Biochemist: Which surface of the target, a carrier domain-containing protein, does this 90-residue minibinder cover?

The target sequence: MPENAELRKVADFLATQPAAAEVTYDDLTRAKTREELGISSLNMILILVNYLKEHTGGTVALKPEWVSRLNDVEGILSVFREIDRESRTAASA

The starting binder: SREARRRRRVRRRIARLARRYEEEAEEAAEQGDKDRVVDAFRRFQRSAKAVIREFDGEEELEEEDEELIDEAIDEMLRLYAEYAERKRNQ

Modelled complex:
Amino acid sequence: MPENAELRKVADFLATQPAAAEVTYDDLTRAKTREELGISSLNMILILVNYLKEHTGGTVALKPEWVSRLNDVEGILSVFREIDRESRTAASA
Amino acid sequence: SREARRRRRVRRRIARLARRYEEEAEEAAEQGDKDRVVDAFRRFQRSAKAVIREFDGEEELEEEDEELIDEAIDEMLRLYAEYAERKRNQ
Repeated sequence: MPENAELRKVADFLATQPAAAEVTYDDLTRAKTREELGISSLNMILILVNYLKEHTGGTVALKPEWVSRLNDVEGILSVFREIDRESRTAASA
Repeated sequence: SREARRRRRVRRRIARLARRYEEEAEEAAEQGDKDRVVDAFRRFQRSAKAVIREFDGEEELEEEDEELIDEAIDEMLRLYAEYAERKRNQ
């Protein structure tokens, strides 16, 4: 099975976060909900803001609509994907 | 390094605080008690900043971590306040 590069990137970042350090690539492929990953809502938002600061240098602000999408794994991945896209647009401008 | 281990320990303590206070906020939200939700997240905010300041070895990192806490709490307050209003109306 070829690894999903997007999933690997997210898993690698989560491994740096104390509230998600035990979450693995395999967990991301198997879990459907954030709760199955063992990450509380507040901690997931803290992780997301950390990602925004570390990967966009603060050029991409947290959007309220992202918060409602953090309850399942597909939503989490979609938010990380959207942040990456917006970061590339802001940097290349 | 010793500094990197301290920062990881601080963030771990904050993650545990976040889980504890979010549980309190969830209970308050289930009761439609908006004031208790705000109070729980404000107490988390103060406690988390106190942890950061207790172990601060670099001023710039302290500011970044405190800003992170503020941003997270702004969004959590919005989310739980909306939930609490829905429960009050039901």

Structural biologist: A largely helical patch, with the target's hydrophobic L42, I45, L46 and V49 beside its polar S40, S41 and N43. Binder helix 1 covers that polar spot and the target's P18 loop, helix 2 meets target L42, and helix 3 extends to target L62, P64 and V67. Every structure and outcome here is computed, with nothing measured in a lab. We compare each mutant with the best design so far, the template.

Biochemist: Does F44L+L79Y bind more tightly or more loosely than the starting template?

Structural biologist: Far more loosely, by prediction. Binder F44 rests against target L42, while binder L79 only grazes target V67. The mutant cannot be placed reliably, so its contacts are unknown and neither change can be singled out.

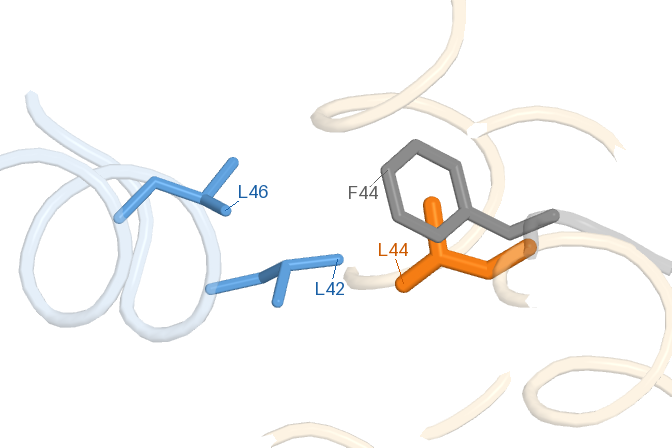
F44L overlaid on the template's pose near target L42 and L46, with the old side chain gray, the new one orange and target residues blue. In every panel, a dashed line is a polar contact in that particular model; some don't hold up in repeat predictions, and the text doesn't count them.

Biochemist: Claim: L68D+A72T is a better binder. Agree or disagree?

Structural biologist: Disagree; it is predicted to bind far worse. On binder helix 3, L68 lies against target V49 and A72 against target L46. Both contacts are altered at once, and no dependable pose emerges to show which matters.

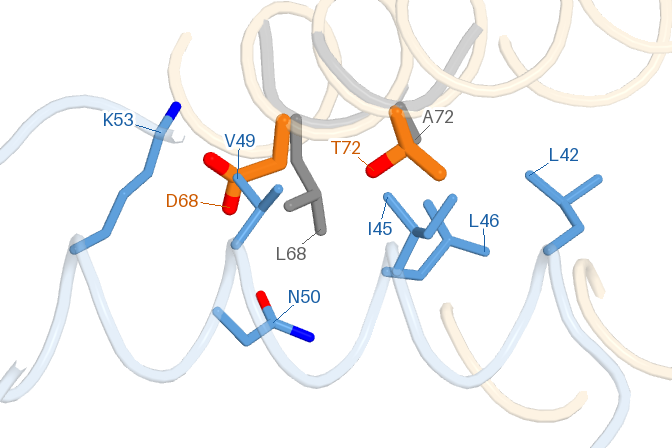
L68D+A72T overlaid on the template's pose, near target L46, V49 and K53.

Biochemist: Where does A15G+E22R land relative to the template?

Structural biologist: Far below it, with no convincing modelled complex. Binder A15 touches target A19 and makes a backbone hydrogen bond to target N43. Binder E22 hydrogen-bonds to target S40 and the backbone of S41 and L42. Arginine would reverse that charge, and glycine could loosen helix 1.

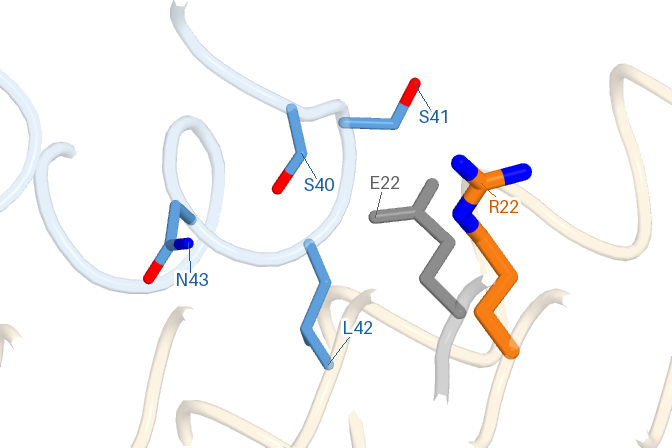
E22R overlaid on the template's pose, beside target S40 through N43.

Biochemist: Is E22Q+E71S tighter or looser?

Structural biologist: Much looser in the prediction, and its placement is uncertain. Binder E71 only brushes target V49 and L62. Binder E22 meets the start of a target helix, where exposed backbone amides favor a negative charge. Neutral glutamine may serve poorly there, though the pair doesn't isolate it.

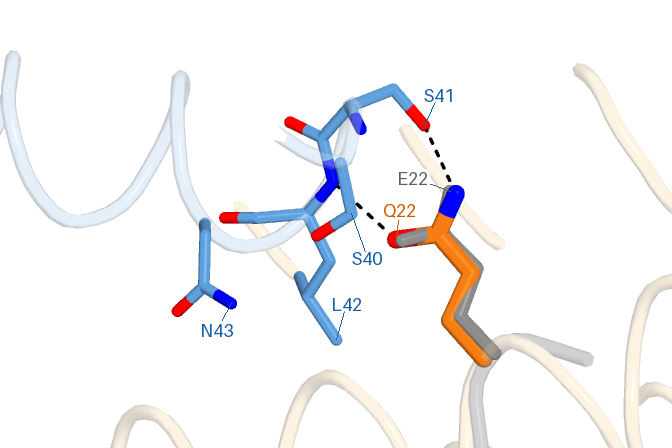
E22Q beside target S40, S41, L42 and N43.

Biochemist: Suppose I claim R11L+F41V improves binding.

Structural biologist: I disagree; computed binding is far worse, without a trustworthy pose. Binder R11 leans on target P18, and binder F41 on target L42. Both replacements are shorter and might fail to reach their partners.

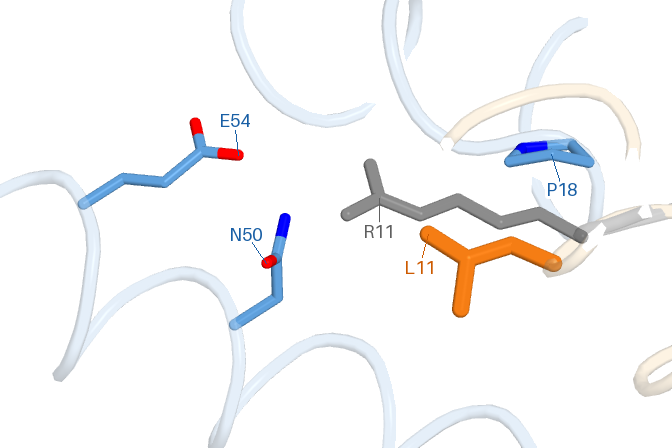
R11L with target P18, N50 and E54.

Biochemist: Where does A72T alone fall?

Structural biologist: Far below the template, with no reliable pose predicted. Binder A72 sits against target L46, and I infer that branched, polar threonine fits that spot badly. This change could account for the L68D+A72T result by itself.

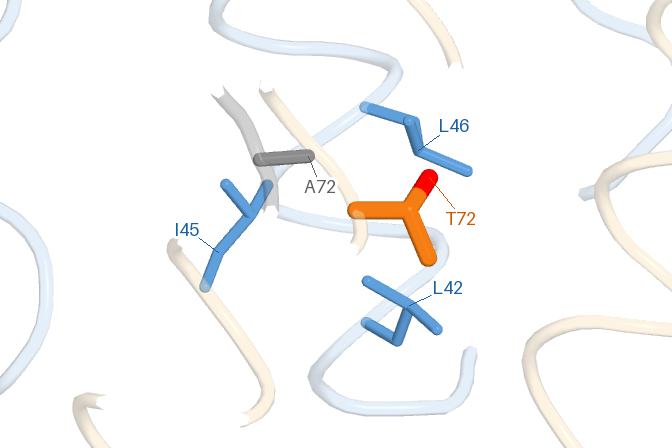
A72T overlaid on the template's pose, near target L42, I45 and L46.

Biochemist: Does F41V+R78I tighten or loosen binding?

Structural biologist: It is expected to loosen it greatly. In the template, binder F41 contacts target L42, and binder R78 lies along target P64; the mutant's arrangement is unresolved. Both mutants containing F41V fare badly, which casts suspicion on losing the ring without proving it responsible.

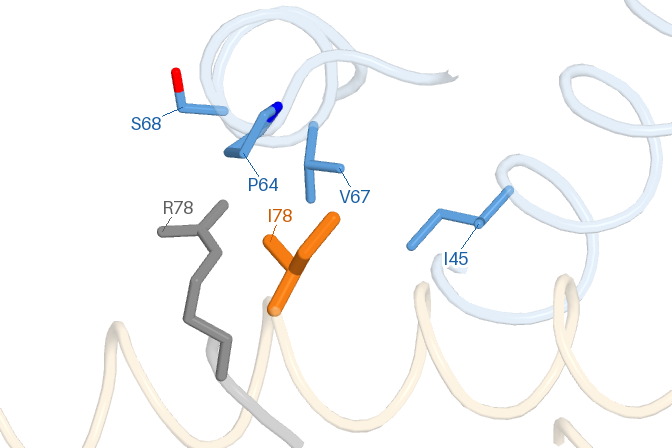
R78I overlaid on the template's pose, near target P64 and V67.

Biochemist: Claim: A15H beats the template. Agree?

Structural biologist: No, its predicted binding is far worse. Binder A15 nestles between target A19 and N43, and with histidine no clear pose appears. An imidazole ring probably needs more room than helix 1 has at this close approach.

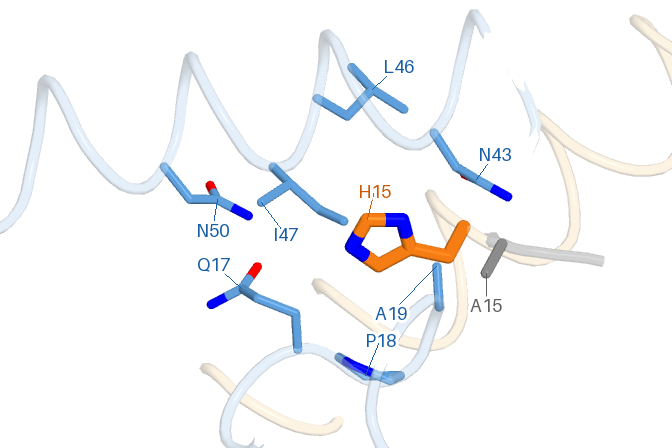
A15H among target P18, A19, N43 and L46.

Biochemist: Where does R19D land?

Structural biologist: Above the template in predicted binding, so it becomes the new template. On binder helix 1, R19 hardly reaches target N43, whereas D19 hydrogen-bonds to target S40 and N43. Binder E22 gives up its own bond to S40. A short carboxylate seems well matched to those hydroxyl and amide donors.

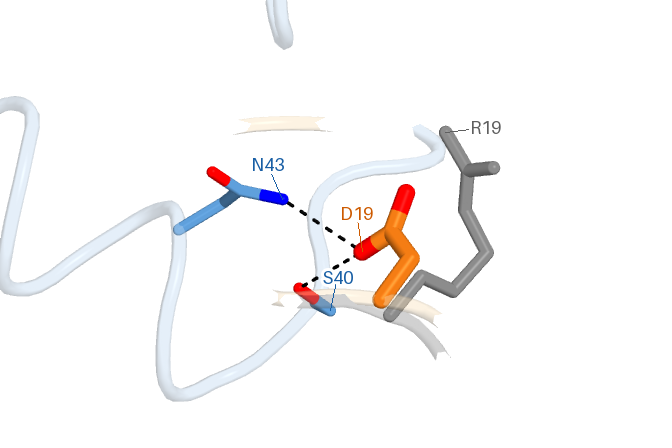
R19D with target S40 and N43.

Biochemist: With D19 in place, is E22Q+L68F tighter or looser?

Structural biologist: Far looser, as modelled, with no settled placement. Binder E22 still holds the target backbone at S41 and L42 in the template, and binder L68 touches target V49 and K53. Lost charge is again a suspect, but so is the bulkier phenylalanine.

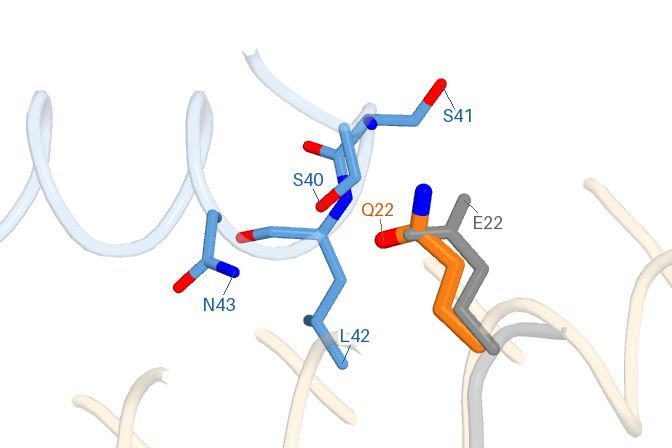
E22Q overlaid on the template's pose, next to target S40 through N43.

Biochemist: Would you agree that I14M+L79I binds better?

Structural biologist: No, the prediction is far worse. Before and after, binder position 14 skims target L46 and position 79 skims target V67. Elsewhere, binder F44 gains contact with target L46, while binder R11 leaves target N50 and K53, and binder E64 also leaves K53. These shifts don't clearly explain so large a drop.

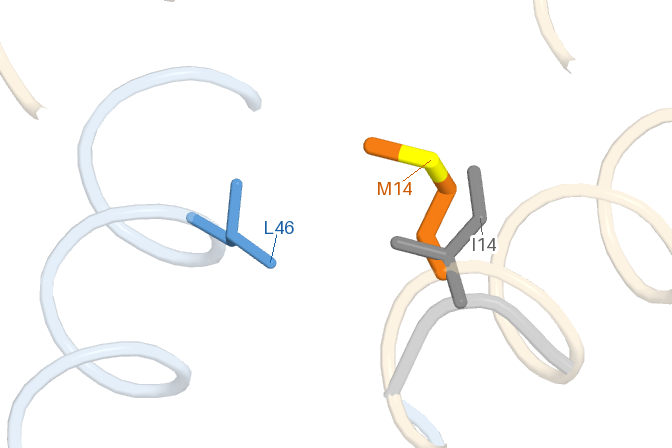
I14M beside target L46.

Biochemist: How does A18L rank against the template?

Structural biologist: Far below it, with no credible computed pose. Binder A18, on helix 1, lies directly against target L42, which binder F41, F44 and M76 also surround. Leucine probably fills space that the target's own side chain needs.

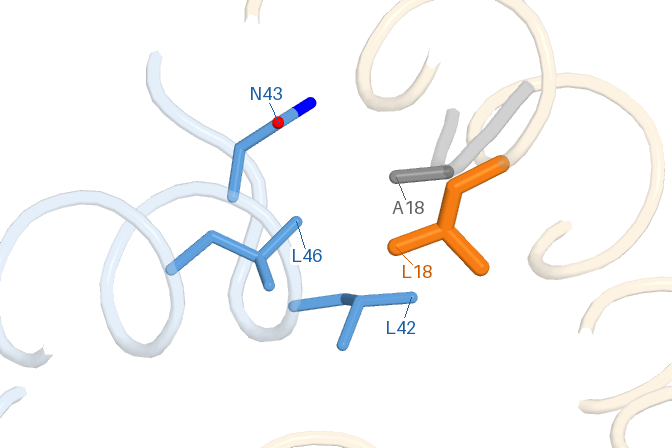
A18L overlaid on the template's pose, near target L42, N43 and L46.

Biochemist: Does F44L alone bind more tightly or more loosely?

Structural biologist: Much more loosely, the prediction says. Binder F44 presses on target L42, but L44 keeps no consistent target contact, and the pose shifts. Helix 3 picks up contacts with target L46 and K53, while binder R11 loses target N50 and its salt bridge to target E54. The aromatic ring apparently helps seat the whole binder.

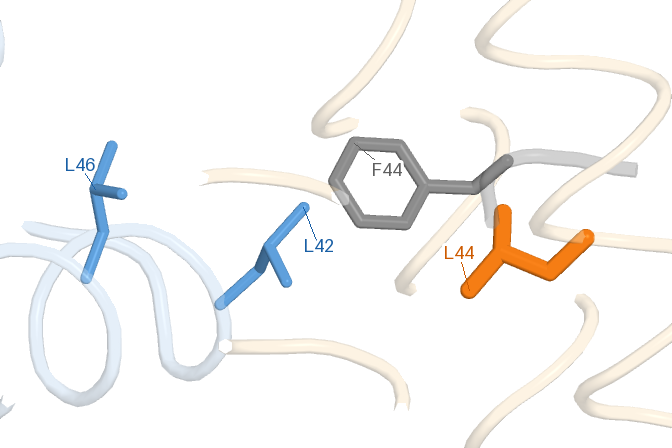
F44L with target L42 and L46.

Biochemist: Claim: L68D+I73V is a better binder. Agree or disagree?

Structural biologist: Agree; it is predicted to bind far better, and both changes join R19D in the template. Binder L68 touches target V49 and K53; D68 keeps the V49 contact and forms a salt bridge with K53. Binder I73 grazes target L42, while V73 has no steady contact.

Among other shifts, binder R11 gains a hydrogen bond to target N50, and binder E71 and A72 settle against target L62 and L46, respectively. Charge pairing is a plausible cause, though I73V may contribute. The result also points to A72T as the trouble in L68D+A72T.

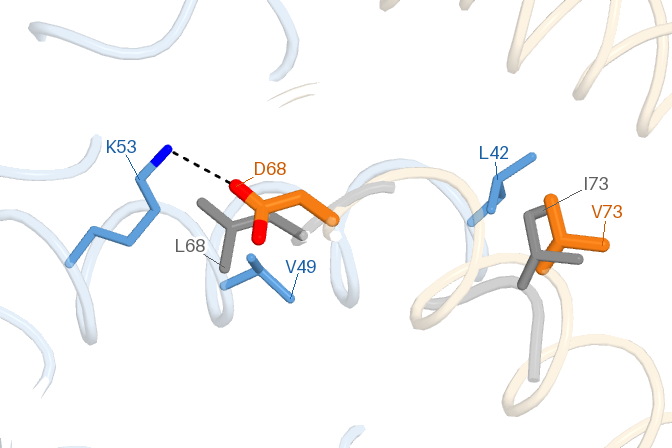
L68D+I73V with target L42, V49 and K53.

Biochemist: Where does R11F stand against that template?

Structural biologist: Far below it in computed binding. Binder R11 touches target P18, hydrogen-bonds to N50 and forms a salt bridge with E54. F11 merely brushes P18, and its ring can make neither polar interaction. Binder R7 takes up a bond to target N50, but comes close to target K53, which probably repels it.

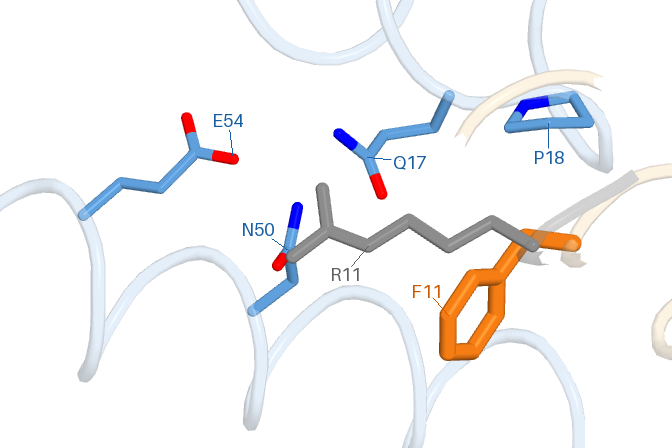
R11F with target Q17, P18, N50 and E54.

Biochemist: Is E22D+Y83E tighter or looser?

Structural biologist: Neither; it is expected to bind about as well, so the template stays. Like E22, binder D22 hydrogen-bonds to the target backbone at S41 and L42, although it rests on target S40 and L42 instead of S41. Binder position 83 makes no lasting target contact either way. A carboxylate of either length seems adequate at 22.

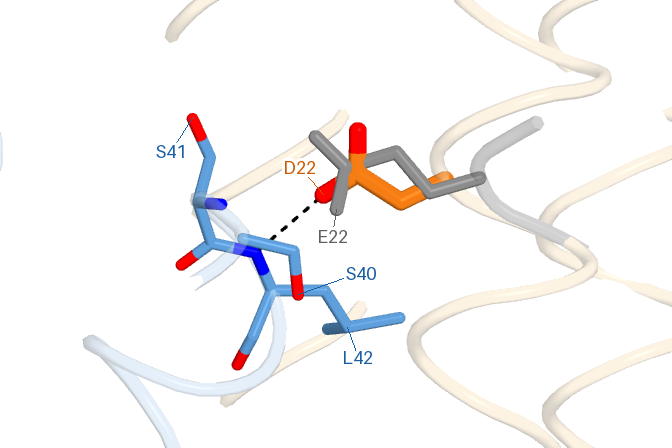
E22D beside target S40, S41 and L42.

Biochemist: Claim: L79R improves on the template. Do you agree?

Structural biologist: I disagree; modelled binding is far worse. Binder L79, on helix 3, now rests against target V67, and R79 does too, while binder R11 loses its hydrogen bond to target N50. A charge beside valine may be unfavorable, but the contacts leave the size of the loss unexplained.

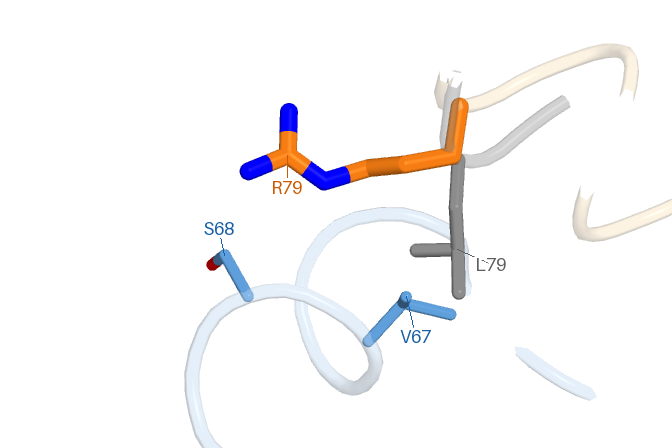
L79R near target V67 and S68, with the template overlaid on the mutant's pose.

Biochemist: Which design is best overall?

Structural biologist: R19D+L68D+I73V, predicted to bind far better than the start, with a confidently modelled interface.

Its sequence: SREARRRRRVRRRIARLADRYEEEAEEAAEQGDKDRVVDAFRRFQRSAKAVIREFDGEEELEEEDEEDIDEAVDEMLRLYAEYAERKRNQ

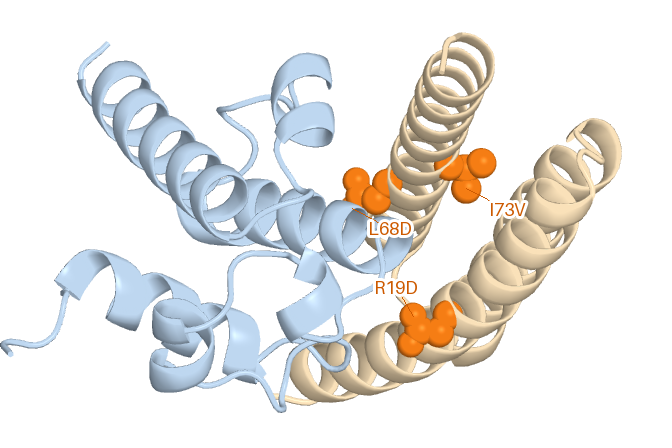
The whole final complex, with the target pale blue, the binder pale orange and the side chains of R19D, L68D and I73V as orange spheres.

Biochemist: So what does this target want from a binder?

Structural biologist: The predictions favor a hydrophobic pocket around target L42, built from binder A18, F41, F44 and M76. The case for an aromatic ring is direct at 44 and only suggestive at 41. They also favor alanine at binder positions 15, 18 and 72, where the helices approach the target closely.

Around that core, they favor complementary polar groups: binder D19 for target S40 and N43, a carboxylate at binder 22 for the target's S41 and L42 backbone, and binder R11 for target N50 and E54. Binder D68, favored together with V73, pairs with target K53, while binder E75, R78 and L79 cover the target's P64 and V67 edge.

On the binder, the predictions argue against enlarging those alanines, shrinking F44, putting phenylalanine at 11 or arginine at 79 and, less certainly, removing the negative charge at 22.